The surface covered by this nanobody ran from a helix near the target's N-terminus, across a neighbouring strand, to the loop beyond it. The target was a putative bacterial GTPase-activating protein, or possibly one domain of it. Every interface here was a computed model, and every effect on binding was a prediction rather than a measurement.

Target sequence: MPFKSVLLELVGSVPGATGAIIADWEGEAVDQVGPMDDYDLRLVGAHKGIILGNLRAMLDRIGEDDLQEVVISTRDTQTLVVPITADYFLVLTGCRRQLLGKARFALQRCVGILKQEIA

Starting nanobody: QVQLQESGGGLVQAGGSLRLSCAASGRTSGIELVAWFRQTPGKEREFVAAINLDNGRLLYADSVKGRLTISRGNAKNTVSLQMNVLKPDDTAVYYCAAYSRDGTPTSEYWGQGTQVTVSS

Folding the sequences together gives this model.
Amino acid sequence: MPFKSVLLELVGSVPGATGAIIADWEGEAVDQVGPMDDYDLRLVGAHKGIILGNLRAMLDRIGEDDLQEVVISTRDTQTLVVPITADYFLVLTGCRRQLLGKARFALQRCVGILKQEIA
Amino acid sequence: QVQLQESGGGLVQAGGSLRLSCAASGRTSGIELVAWFRQTPGKEREFVAAINLDNGRLLYADSVKGRLTISRGNAKNTVSLQMNVLKPDDTAVYYCAAYSRDGTPTSEYWGQGTQVTVSS
């Protein structure tokens, strides 16, 4: 699978980023890089996509059907979730608050590459 | 399974150099990527560098470009990280990780880490 190289390039372009994952709405990982015990990665992948499932339910209730991004902020770090396709999402963990703009740019570039590989 | 063992860490003065090695054993024929991560005190592990063993492609974190060089090691089934012009900020535990060509999306193999300490 060529995705690990693309995910490592993404992680390496954002100082402080700890990992990246491609996941579906059920939280099943298509591919991922980085340490497995990161709280944000486990919420996306190991807890059956509890966060992603709740987001789908929320979007259905408020009439939003074009998710752009989700930012999960913790004390020192941020996790960004952006769509790749209707069925798959790209997650970047460990981003620092002051570097969010750089993280967004890197994620959108990575999404462009992944759309071609997944579609 | 694959087992990884890092070596080459130690204490070095700022401006100095160290060469880390990651030796792989077990089912090594399927390893496609080897990466180095580091963990500074109070922080999560961060990506440093990677080499694709199938095509030779090198990847570097922006924070280390120009100072660190990843390459195949001289010994069989090894990957090296040459670290030059070391700074106190490079102080960390350095881990190698391996990714199998045929592994599952979550399959990662990790070493135990080697301490690098750069004194000012």

Residues are numbered sequentially along each chain, not by an antibody scheme. All edits were in the nanobody, and each mutant was compared with the parent, the best design up to that point.

The first mutant was L33Q, in CDR1, where the leucine lay against K4 of the target helix. Predicted affinity fell sharply, and no reliable binding pose emerged. Lysine has a long hydrocarbon stem beneath its charge, which leucine may have suited better than a polar amide did.

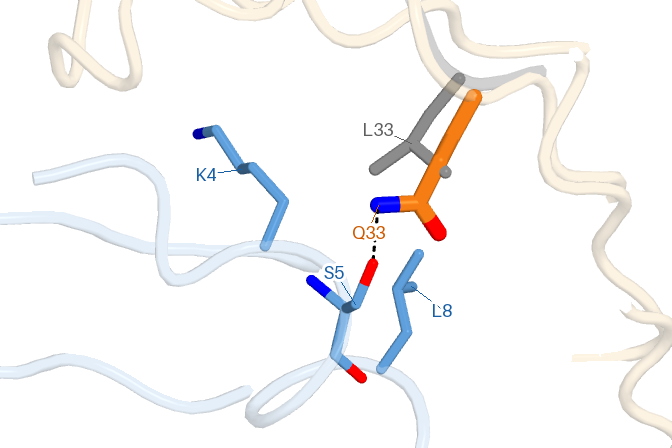
L33Q is shown with the old side chain in gray, the new one in orange, and target K4, S5 and L8 in blue. Throughout, dashed lines are the polar contacts of just the one model drawn; the description keeps to bonds found in a majority of the models.

The next mutant combined E32Q in CDR1 with S107G in CDR3. The glutamate had only grazed target M1, and the serine target K4. The pair was predicted to bind far worse and could not be placed with confidence. Lost charge or a looser loop could have been responsible, but such faint contacts did not explain the result.

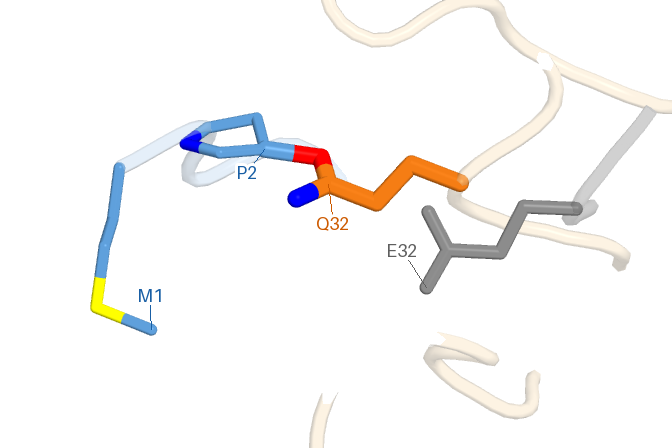
E32Q appears beside target M1 and P2.

L33V put a shorter, branched side chain in place of the leucine resting on target K4. It was predicted to diminish binding, and its pose was uncertain. Valine is also hydrophobic, so reach or shape probably mattered here.

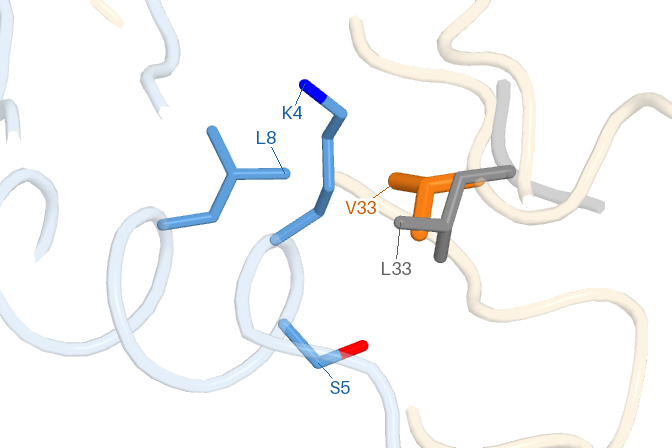
L33V is drawn with target K4, S5 and L8.

L33F and Y99S together changed two residues that touched target K4; the CDR3 tyrosine also met V33 on the target strand. Predicted affinity fell steeply, with no dependable pose. Phenylalanine might have crowded the site, or serine left a hollow, but the two effects could not be separated.

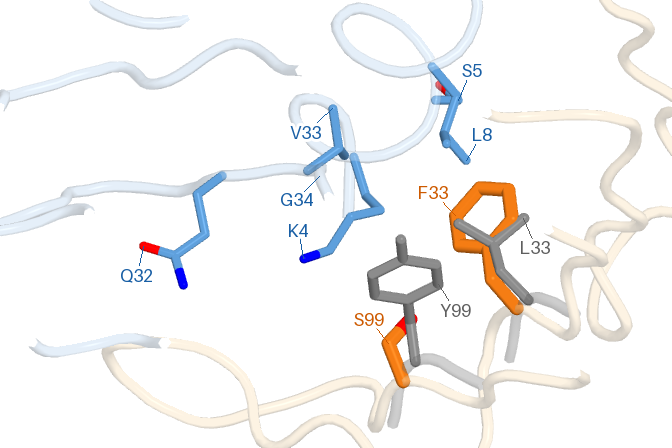
L33F and Y99S are shown among target K4, S5, L8, Q32, V33 and G34.

Another pair, L33R and A50T, replaced the leucine on target K4 and a CDR2 alanine that brushed target L8. This mutant was predicted to bind much worse and found no convincing placement. Arginine beside lysine invites charge repulsion, although the bulkier threonine may also have contributed.

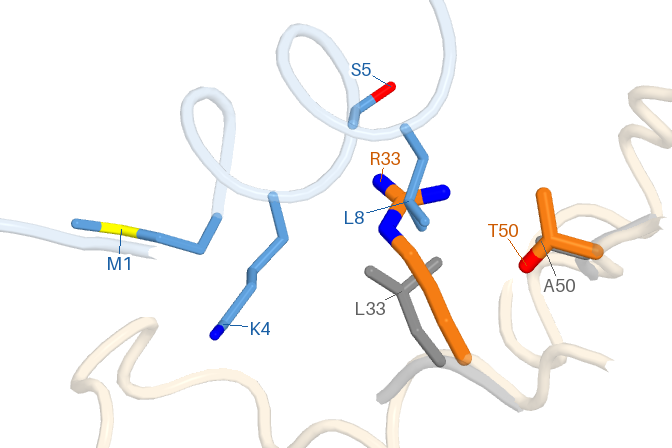
L33R and A50T appear with target M1, K4, S5 and L8.

L33S exchanged the same leucine, still against target K4, for a small polar residue. Predicted affinity fell. The serine only skimmed target S5 and L8, and contacts shifted around it. Nanobody E32 gained a hydrogen bond to target S5, L59 moved from target S5 to L8, and F47 reached target V11, while nanobody A61 and D62 lost their contacts with target G12. Serine cost less than glutamine, so polarity alone could not account for this position's preferences.

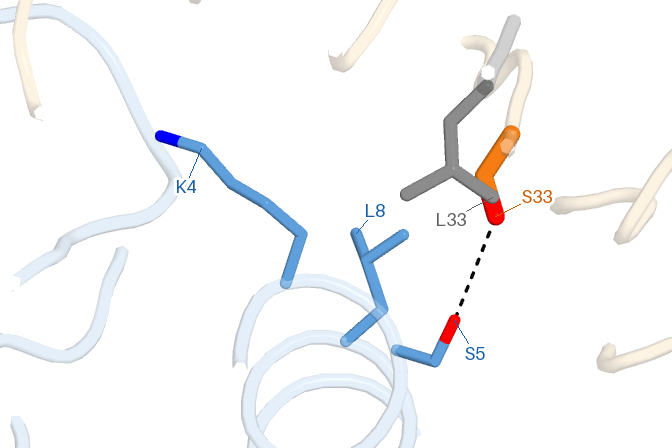
L33S is shown next to target K4, S5 and L8.

P105H altered a CDR3 proline that sat against target A29, V30 and D31 and hydrogen-bonded through its backbone to target K4. The edit was predicted to impair binding severely. With no trustworthy pose to inspect, a poor fit for the larger histidine ring remained a guess.

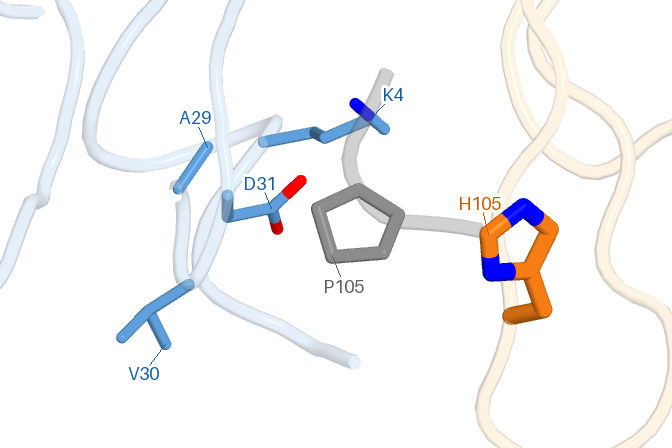
P105H, laid onto the parent's pose, is drawn with target K4, A29, V30 and D31.

One position along, T106Y replaced the threonine touching target Q32. Predicted affinity fell a long way, and the model settled on no clear arrangement. Tyrosine may have been too large for the space beside the strand.

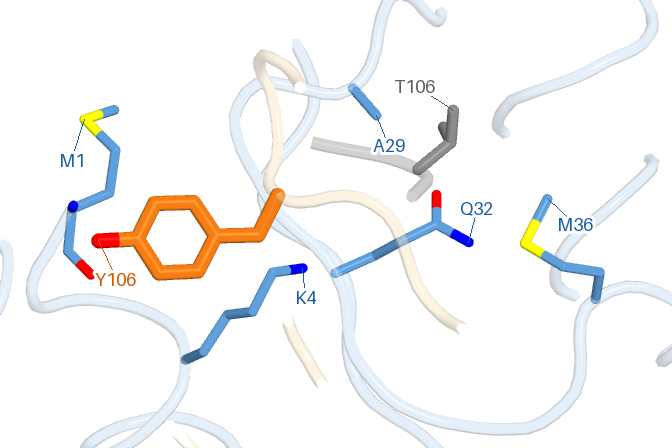
T106Y is overlaid on the parent's pose near target M1, K4, A29, Q32 and M36.

A50V enlarged the CDR2 alanine that lightly touched target L8. The mutant was predicted to bind far worse and lacked a reliable pose. A light contact need not mean spare room: valine's extra methyl groups might have pushed against the helix or the nanobody's own side chains.

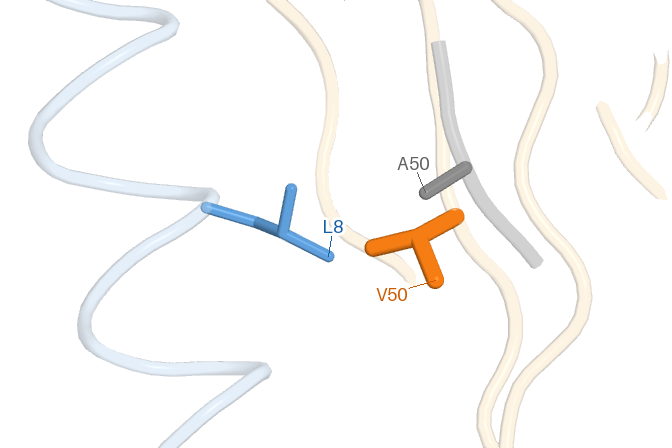
A50V appears beside target L8.

T106P put a proline where the CDR3 threonine met target Q32, and was predicted to diminish binding. The new residue made no lasting target contact. Its neighbour P105 lost both the hydrogen bond to target K4 and the contact with target V30, and nanobody A61 left target G12. Proline's restricted backbone probably reshaped the loop.

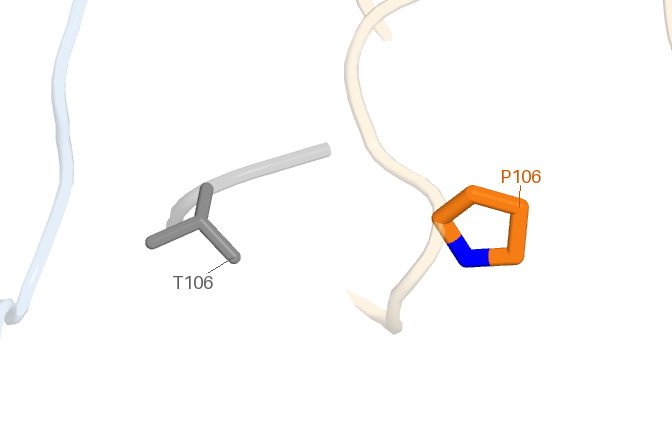
T106P is shown with the parent laid onto the mutant's pose.

E108S shortened a CDR3 glutamate that hydrogen-bonded to the backbone of target G34. Predicted affinity rose, and this mutant became the parent. The serine bonded to target D38 through both backbone and side chain, while nanobody Y99 took up a bond to the backbone of target G34 and P105 lost its bond to target K4. A small, neutral hydroxyl likely suited the acidic D38 better than another negative charge did.

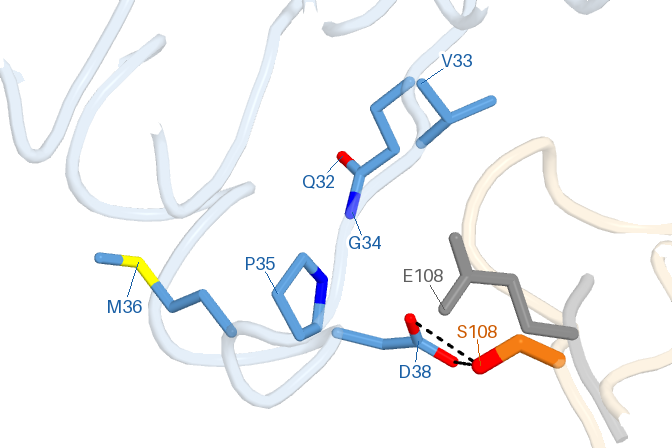
E108S is drawn with target Q32, V33, G34, P35, M36 and D38.

L59R and S108A then replaced a CDR2 leucine lying on target S5 and the serine bonded to target D38. Together they were predicted to impair binding greatly, and no pose was credible. Alanine cannot make serine's side-chain hydrogen bond, but arginine may also have fitted poorly against the helix.

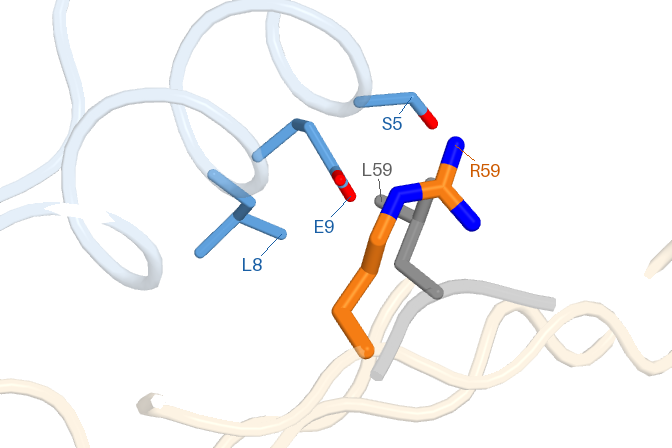
L59R appears with target S5, L8 and E9.

E32V removed a CDR1 glutamate that, in this parent, touched target P2 and formed a salt bridge with target K4. Predicted affinity fell sharply. Valine rested on target M1 instead, and nanobody Y99 lost its hold on target V33 and G34. The charge pair may have helped align both loops, a reading consistent with the earlier mutant containing E32Q.

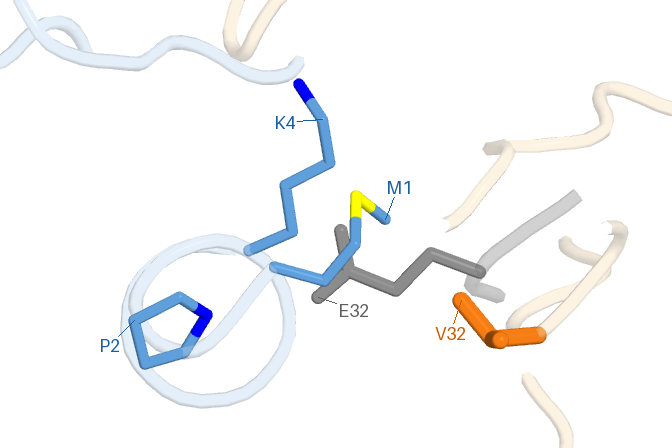
E32V is shown beside target M1, P2 and K4.

P105Q swapped the proline on target A29, V30 and D31 for a flexible amide. Predicted affinity was essentially unchanged, and the parent was kept. Glutamine lay against target R42, and nanobody S100 gained a backbone hydrogen bond to target K4. These contacts may have offset the lost packing, so proline itself seemed dispensable.

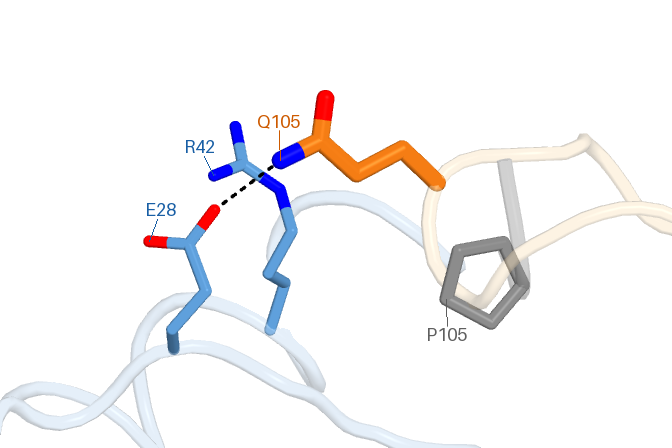
P105Q is drawn near target E28 and R42, with the parent laid onto the mutant's pose.

Y99L replaced the tyrosine that spanned target K4 and V33 and hydrogen-bonded to the backbone of target G34. The mutant was predicted to bind much worse, with no secure placement. Leucine kept the hydrophobic character but probably could not stand in for the flat ring and its hydroxyl.

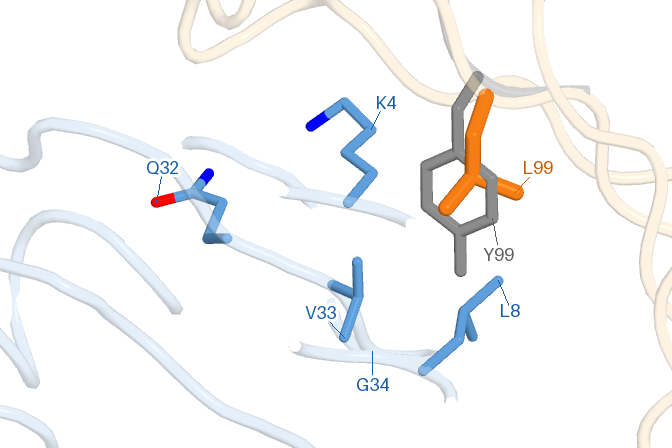
Y99L appears among target K4, L8, Q32, V33 and G34.

R57A and P105D changed a CDR2 arginine salt-bridged to target E9 and the proline against target A29, V30 and D31. The pair was predicted to boost binding, and both edits joined E108S in the parent. Alanine made no persistent contact, but nanobody D105, S100 and D102 each formed a backbone hydrogen bond to target K4. Nanobody L59 shifted from target S5 to E9, and N52 lost its bond to target S5. A more acidic loop gathered around the lysine may have outweighed the lost salt bridge, though neither edit was tested alone.

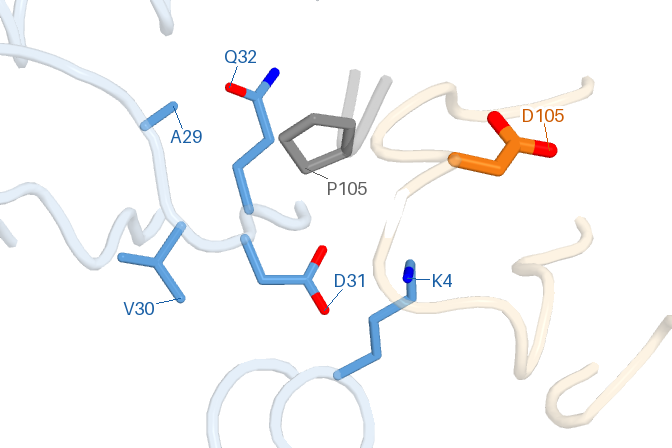
P105D is shown with target K4, A29, V30, D31 and Q32.

Y99T put a short hydroxyl-bearing residue in place of the tyrosine contacting target K4, V33 and G34. Predicted affinity fell steeply, and the pose was unresolved. Taken with Y99L, this suggested that neither a hydroxyl nor hydrophobic bulk sufficed without tyrosine's ring and reach.

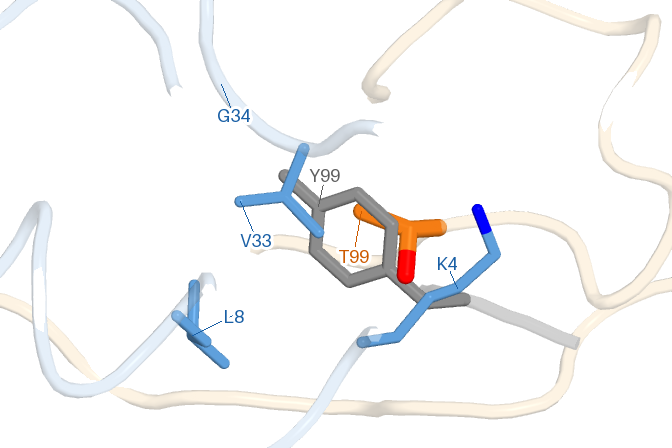
Y99T is drawn beside target K4, L8, V33 and G34.

L33M introduced a longer, unbranched side chain where leucine now touched target K4, S5 and L8. It was predicted to impair binding. Methionine retained target S5 and L8 but not K4. Nanobody Y99 lost its bond to target G34 while gaining contact with target L8, and nanobody E32 and T106 reached target P2 and R42, respectively. As before, leucine's particular shape seemed to matter.

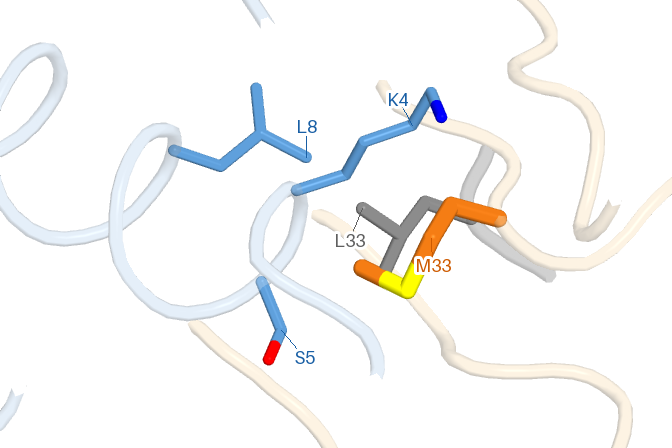
L33M appears next to target K4, S5 and L8.

The best design overall carried R57A, P105D and E108S. It was predicted to bind far better than the starting nanobody, and its interface was modelled with confidence.

Final nanobody: QVQLQESGGGLVQAGGSLRLSCAASGRTSGIELVAWFRQTPGKEREFVAAINLDNGALLYADSVKGRLTISRGNAKNTVSLQMNVLKPDDTAVYYCAAYSRDGTDTSSYWGQGTQVTVSS

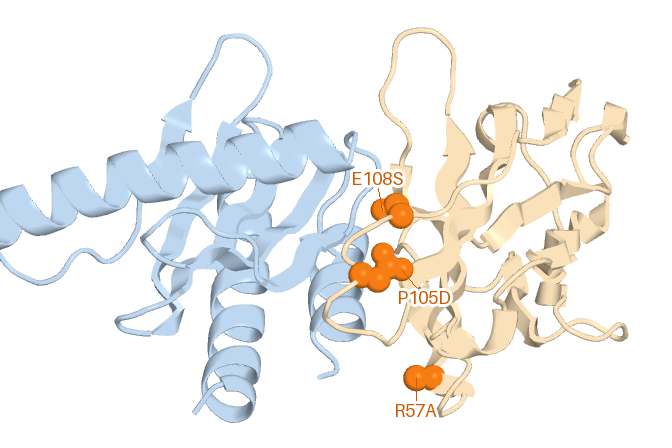
The whole final complex shows the target in pale blue and the nanobody in pale orange, with side chains changed from the start as orange spheres.

The predictions favored a binder that surrounded target K4. Leucine at nanobody position 33 fitted against that lysine and its helix, tyrosine at 99 linked it to target V33 and G34, and the CDR3 backbone at 100, 102 and 105 supplied hydrogen bonds. They also favored glutamate at 32, threonine at 106 against the strand, and a small hydrogen-bonding serine at 108 facing target D38. Aspartate at 105 was favored in combination with alanine at 57. Unedited framework residues completed the interface: F47 on target L8 and G12; F37, R45 and W110 on target P35; E44 on target T18; and D62 paired with target K102.

The changes to avoid, by the same predictions, were replacing nanobody L33 or Y99, removing the charge at 32, enlarging A50, and placing histidine at 105 or tyrosine or proline at 106.